How does a small protein grip a surface that mixes strand backbone, greasy side chains and charged loops? Backbone needs hydrogen-bond partners, greasy groups need cover, and charges need water or an opposite charge. Here a 63-residue minibinder meets that problem on a multicopper oxidase domain-containing protein from Streptomyces. All structures and binding effects below are a prediction model's plausible guesses, not measurements.

Target: MSAQARATLATVRSDGEPMRPAALPTAFAPVDDLGKEAVAGRKTVTFTENKAGTLFYINHKQFDHSRIDFRARLNTVEEWTIENDSDEVHSFHIHTNDFQVMRVNGKPQINYGLQDTADVPPRGTMVIRIRFLDYPGKTVLHCHILNHEDAGMMAVLQIDR

Starting binder: MRVRVFEERKSGRNKQVLQFTLKKGESETIEVDKGRTYVLVLEYVDPKTMEIYGPRVARLRAN

Structure prediction before any mutation:
Amino acid sequence: MSAQARATLATVRSDGEPMRPAALPTAFAPVDDLGKEAVAGRKTVTFTENKAGTLFYINHKQFDHSRIDFRARLNTVEEWTIENDSDEVHSFHIHTNDFQVMRVNGKPQINYGLQDTADVPPRGTMVIRIRFLDYPGKTVLHCHILNHEDAGMMAVLQIDR
Amino acid sequence: MRVRVFEERKSGRNKQVLQFTLKKGESETIEVDKGRTYVLVLEYVDPKTMEIYGPRVARLRAN
Repeated sequence: MSAQARATLATVRSDGEPMRPAALPTAFAPVDDLGKEAVAGRKTVTFTENKAGTLFYINHKQFDHSRIDFRARLNTVEEWTIENDSDEVHSFHIHTNDFQVMRVNGKPQINYGLQDTADVPPRGTMVIRIRFLDYPGKTVLHCHILNHEDAGMMAVLQIDR
Repeated sequence: MRVRVFEERKSGRNKQVLQFTLKKGESETIEVDKGRTYVLVLEYVDPKTMEIYGPRVARLRAN
């Protein structure tokens, strides 16, 4: 039985200095930096909506479970451009593979680790790097806003050996 | 103010485990798994461009 105990890390307040429950060294452990890796491939993911805001698309298509929309190789790093061609935020989410955000609207970003979800600003562009280290096979990526995913904003990714 | 919390991993493959935004005057207490080390990142997000500036970063152990 592995119930994980919880602890208070900190209390944070937006109009003052962050509060900490305990003092720790400020030195940081080395973190993976995908910006230093060779890029084996590039892809563009474009979020769009119909005029009514009721149907949602990736690369102008709705989800089709039998169609492979993107293909990548295991043990490679790719640089993907996530375009939001809509007037609302969309939340890029990818299963099984974590990424780092390199740029948002052309501005470089500082990374502190990996993430599987990131918001793309309205009418904006986000550039990420993904290392495909997990299992080969089919997985999905989608907007992490539930009704957008349900209304077609999902795509199939095939990861080959 | 955007708050992100990364769980520190020995591999250097730290993983974001929490994210939320605080408006001016708001407070939040962060709960995480006990006995692990986290990187807490506080960022200013420009509301017009969504660009991220001037982060404050702290490394904290959850006791």

Each mutant is compared with the parent, meaning the best design so far.

Problem. True or false: R to S at position 36, with R to H at position 61, weakens predicted binding.

Solution. False; predicted binding is roughly equal, and the parent stays. Binder position 36, on strand 4, loses its hydrogen bond to target Q4, which appears dispensable. Either residue at position 61 only grazes target L9.

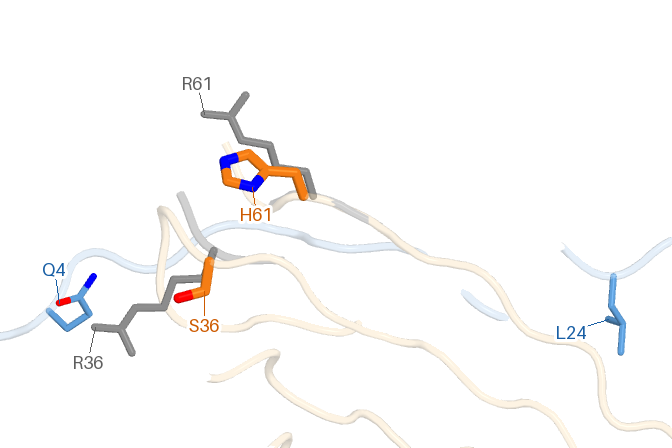
Positions 36 (R to S) and 61 (R to H) with target Q4 and L24; old side chains are gray, new ones orange and target residues blue. These views use one predicted model apiece and draw its polar contacts as dashes; the text counts only contacts that most of the models share.

Problem. What is your verdict on P to V at position 55: help, hindrance or neither?

Solution. A predicted help, and this mutant becomes the parent. Like proline, valine brushes target I110 and Y112, and it also reaches P21. Elsewhere, binder R2 gains a hydrogen bond to target Q109. Valine suits strands better than proline does, so it may steady strand 5.

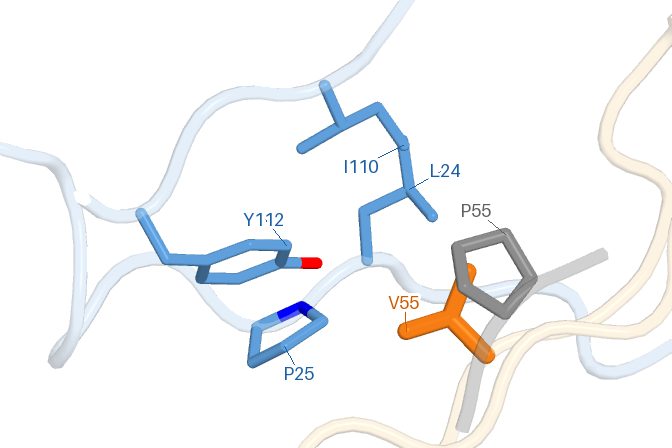
P to V at position 55, with target L24, P25, I110 and Y112.

Problem. Is F to W at position 6, with Y to E at position 44, likely to make the binder stickier?

Solution. Yes, it is predicted to be stickier, and both substitutions carry forward. On strand 1, the larger ring keeps target Y112 and G113 and adds N111. On strand 4, glutamate rests against target M19, whereas tyrosine only skimmed E17. This mutant alone cannot divide the credit.

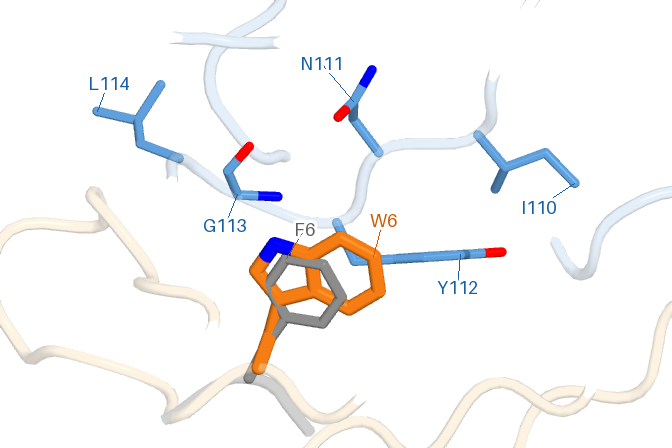
F to W at position 6, with target I110 through L114.

Problem. Imagine the parent with R to Q at position 4 and V to P at position 55. How does its affinity compare?

Solution. Predicted affinity is lower, so the parent stays. Glutamine loses the hydrogen bond from binder R4 to the backbone of target I110. Proline still meets I110 but may unsettle its strand. Either substitution could contribute.

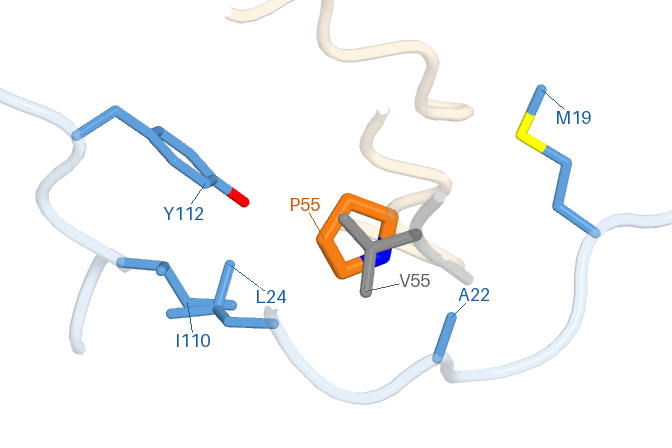
V to P at position 55, with target M19, A22, L24, I110 and Y112.

Problem. Say we introduce V to Y at position 32 and V to L at position 57. Gain, loss or no real change?

Solution. A large predicted loss; neither is kept. On strand 3, tyrosine preserves the backbone bond to target A7 but loses valine's packing against L9. On strand 5, leucine holds target F28 and Y112 but loses P25. One or both sites may need valine's compact shape.

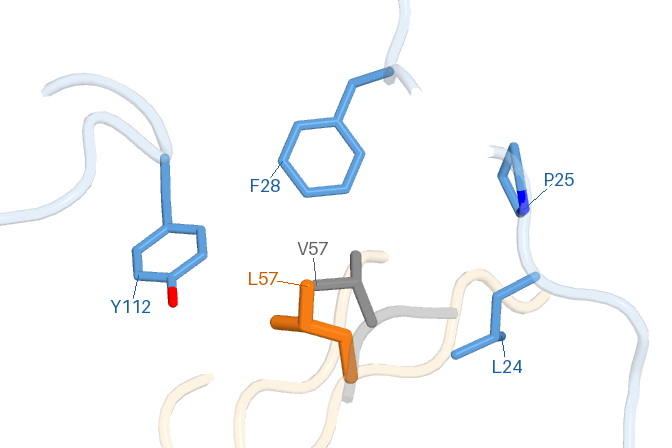
V to L at position 57, with target L24, P25, F28 and Y112.

Problem. True or false: A to V at position 62 loosens predicted binding.

Solution. False; the prediction is about level, and the parent stays. Valine, on strand 5, settles against target L9, which alanine hardly reaches. Extra contact need not bring a benefit.

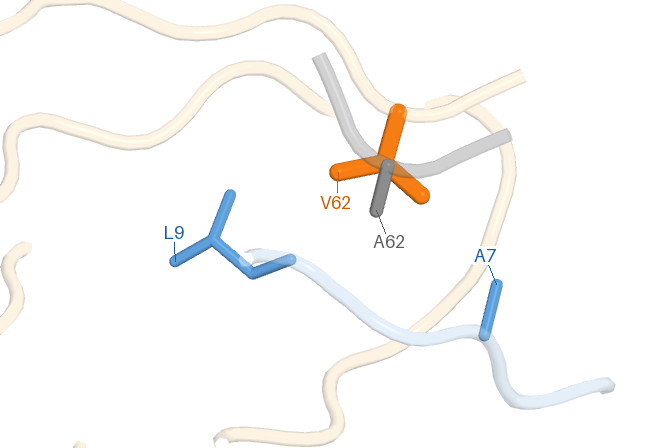
A to V at position 62, with target A7 and L9.

Problem. Is W to F at position 6 a help, a hindrance or neither?

Solution. A predicted hindrance, so tryptophan remains. Phenylalanine covers target Y112 and G113 but misses N111, and binder V55 slips off target I110. With binder E44 unchanged, this reversal isolates a benefit of tryptophan, probably from its broader ring.

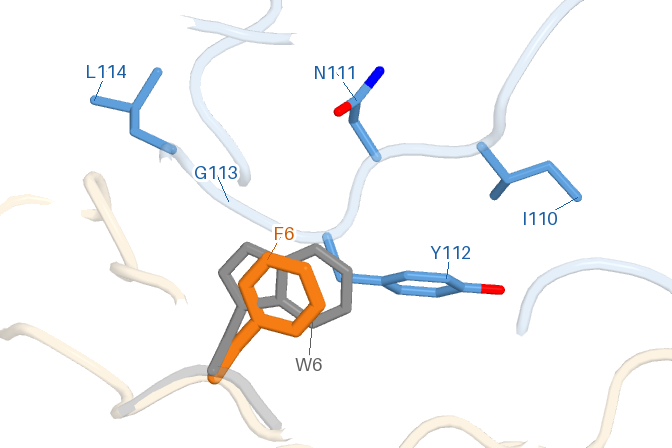
W to F at position 6, with target I110 through L114.

Problem. Is N to A at position 14 likely to make the binder stickier?

Solution. No, it is predicted to be far less sticky and is dropped. This binder loop residue keeps its backbone bond to target L114, but alanine cannot replace asparagine's side-chain hydrogen bond to the backbone of target Y112. That bond plausibly positions the loop.

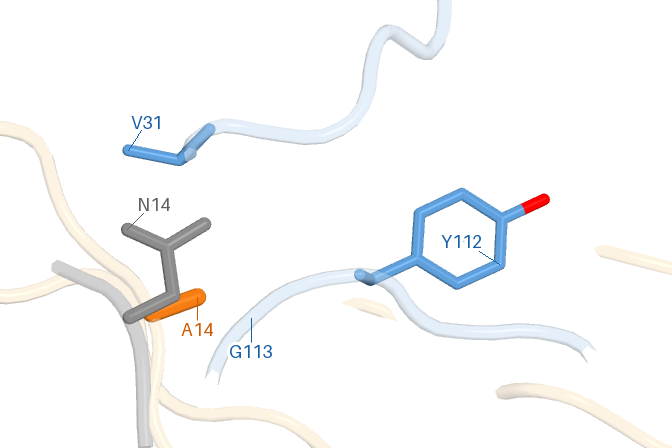
N to A at position 14, with target V31, Y112 and G113.

Problem. Imagine a mutant differing only by Y to W at position 38. How does its affinity compare?

Solution. Computed affinity is lower, so tyrosine stays. Both rings, on strand 4, lie against target L9, and the contacts do not explain the difference.

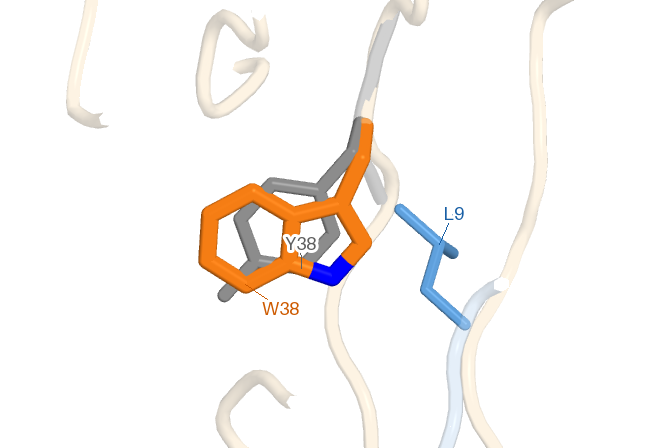
Y to W at position 38, with target L9.

Problem. Say we make R to Y at position 4 and K to W at position 34. Gain, loss or no real change?

Solution. A large predicted loss, leaving the parent in place. Tyrosine forfeits the bond to target I110's backbone and finds no lasting partner. In the binder loop, tryptophan keeps backbone bonds to target Q4 and A5 but loses packing with R6. The blame cannot be separated.

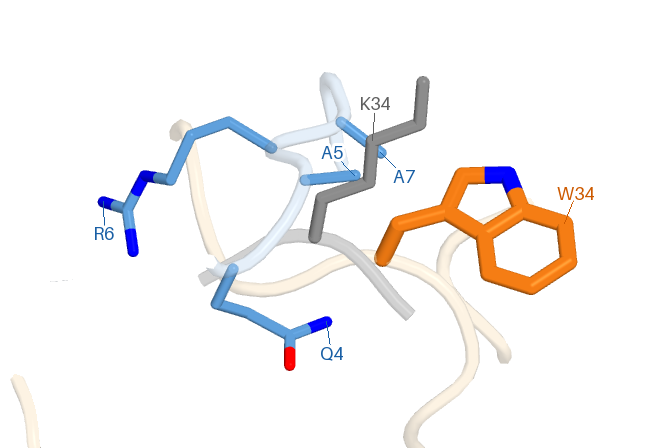
K to W at position 34, with target Q4 through A7.

Problem. True or false: E to M at position 31, with E to K at position 43, weakens predicted binding.

Solution. True, and neither is kept. On strand 3, methionine lies along target R6, A7 and T8 but loses glutamate's hydrogen bonds to T8's side chain and backbone. Lysine, on strand 4, loses faint contact with target M19 and I110. Greasy packing may poorly replace hydrogen bonds, though the charge reversal could also matter.

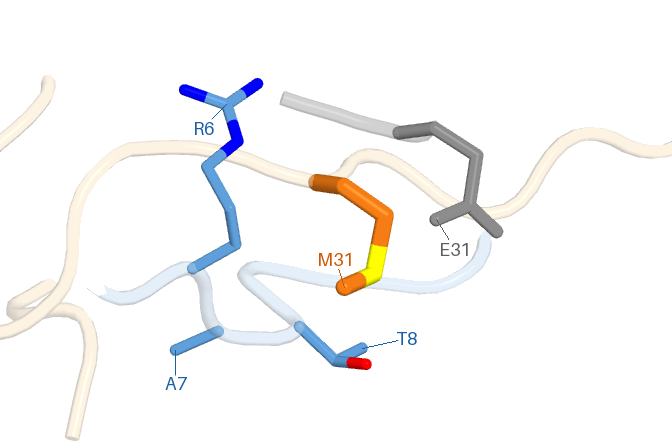
E to M at position 31, with target R6, A7 and T8.

Problem. What is your verdict on E to V at position 43 alone: help, hindrance or neither?

Solution. A predicted hindrance, so glutamate stays. Valine loses the light touch on target M19 and I110, while binder E44 leaves target M19 and binder E51 leaves target K107. Since binder E43 itself touches so little, its effect may be indirect.

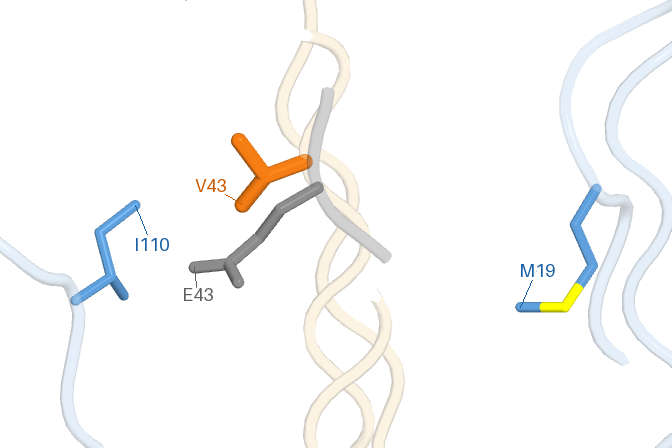
E to V at position 43, with target M19 and I110.

Problem. Is I to V at position 30, with E to D at position 51, likely to make the binder stickier?

Solution. No, far less sticky by prediction; both are dropped. Valine, on strand 3, retains backbone bonds to target L9 and A10 and packing against L9. The loop aspartate even adds a salt bridge to target K107. However, binder I52 loses target Q109 and I110, and binder W6 loses target N111, so shortening these side chains may disturb the wider fit.

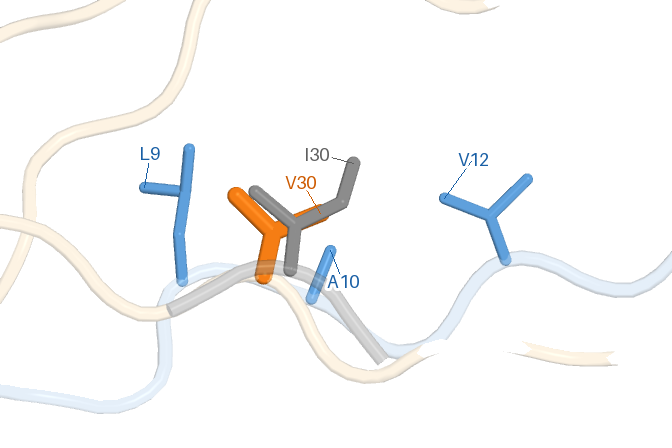
I to V at position 30, with target L9, A10 and V12.

Problem. Imagine the parent with E to Q at position 28 and M to L at position 50. How does its affinity compare?

Solution. Predicted affinity is higher, making this the new parent. Glutamine, on strand 3, keeps the backbone bond to target V12. Loop position 50 moves from target V104, N105 and Q109 to V89, D119 and P121, a partly greasy patch that may suit leucine, although neither substitution is tested alone. The gain comes despite binder R4 losing its bond to target I110 and binder W6 leaving target N111.

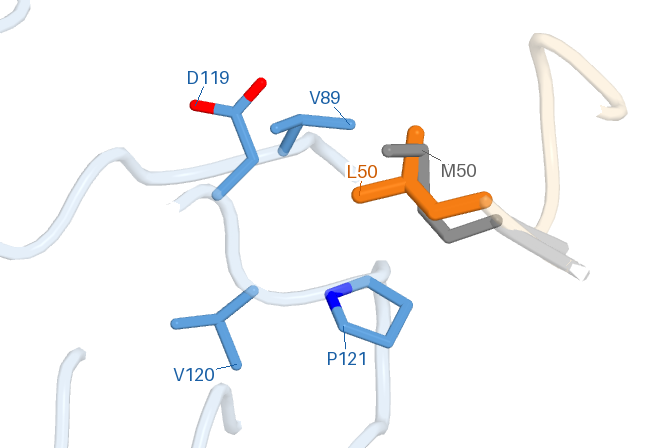
M to L at position 50, with the old binder laid onto the new pose, beside target V89, D119, V120 and P121.

Problem. Say we introduce V to A at position 3. Gain, loss or no real change?

Solution. No real change is predicted, and the parent stays. Valine, on strand 1, only grazes target V12, so alanine presumably gives up little by losing that contact. Binder M1 meanwhile settles against target V12.

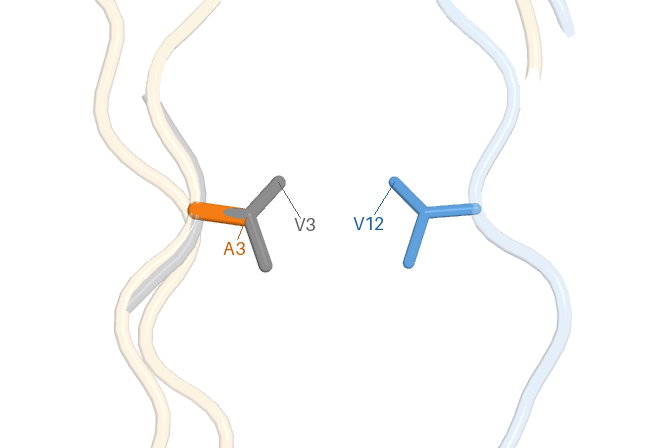
V to A at position 3, with target V12.

Problem. True or false: G to F at position 54 loosens predicted binding.

Solution. True, and greatly, so glycine stays. The new ring on strand 5 presses against target M19, which glycine scarcely touches, but binder M1 loses M19 and binder R13 loses packing with target D32. The ring may crowd its neighbours, or the backbone may need glycine's flexibility.

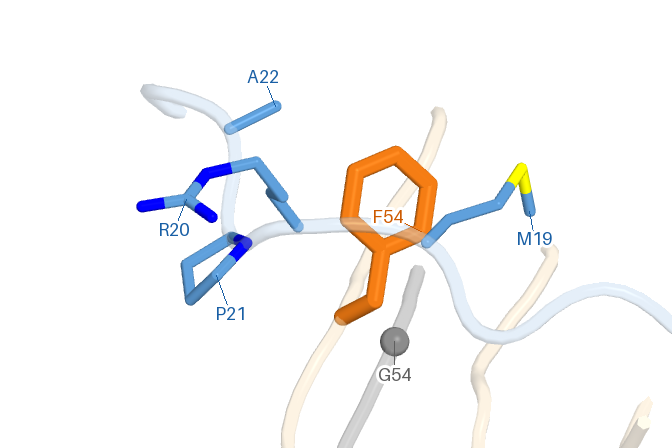
G to F at position 54, with target M19 through A22.

The best design carries F to W at position 6, E to Q at 28, Y to E at 44, M to L at 50 and P to V at 55. It is predicted to bind far better than the start, with a confidently modelled interface.

Final binder: MRVRVWEERKSGRNKQVLQFTLKKGESQTIEVDKGRTYVLVLEEVDPKTLEIYGVRVARLRAN

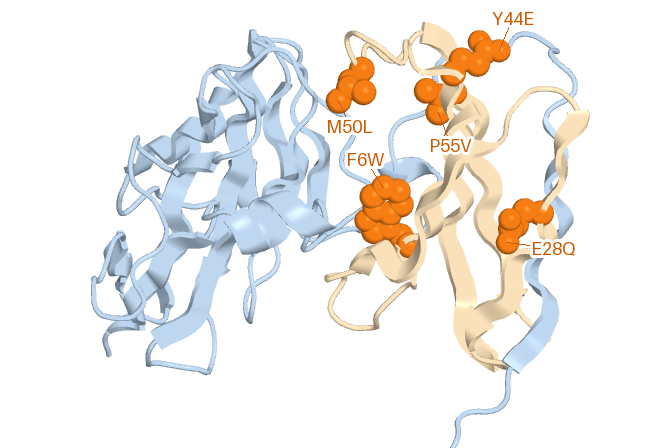
The final complex, with the target pale blue, the binder pale orange and side chains that differ from the start as orange spheres.

What, then, does this target want? The predictions favor a binder whose residues 25 to 34 pair backbone to backbone along target A5 to S14, with binder E31 hydrogen-bonding to target T8 and binder I30, V32, Y38 and L60 covering target L9. Across the interface, they favor a broad tryptophan at binder position 6 against target Y112 and G113, and asparagine at 14, although its side-chain bond does not persist in the final model. Binder K15 offers a positive charge to target D98 and D116, but is untested.

They also favor strand-friendly valine at binder position 55, glycine at 54, glutamate at 43 and, as a pair, glutamine at 28 with leucine at 50. They disfavor tryptophan at 38 and phenylalanine at 54. Less certainly, because the substitutions come in pairs, they warn against enlarging binder V32 and V57, shortening I30 and E51, or replacing R4, E31 and K34.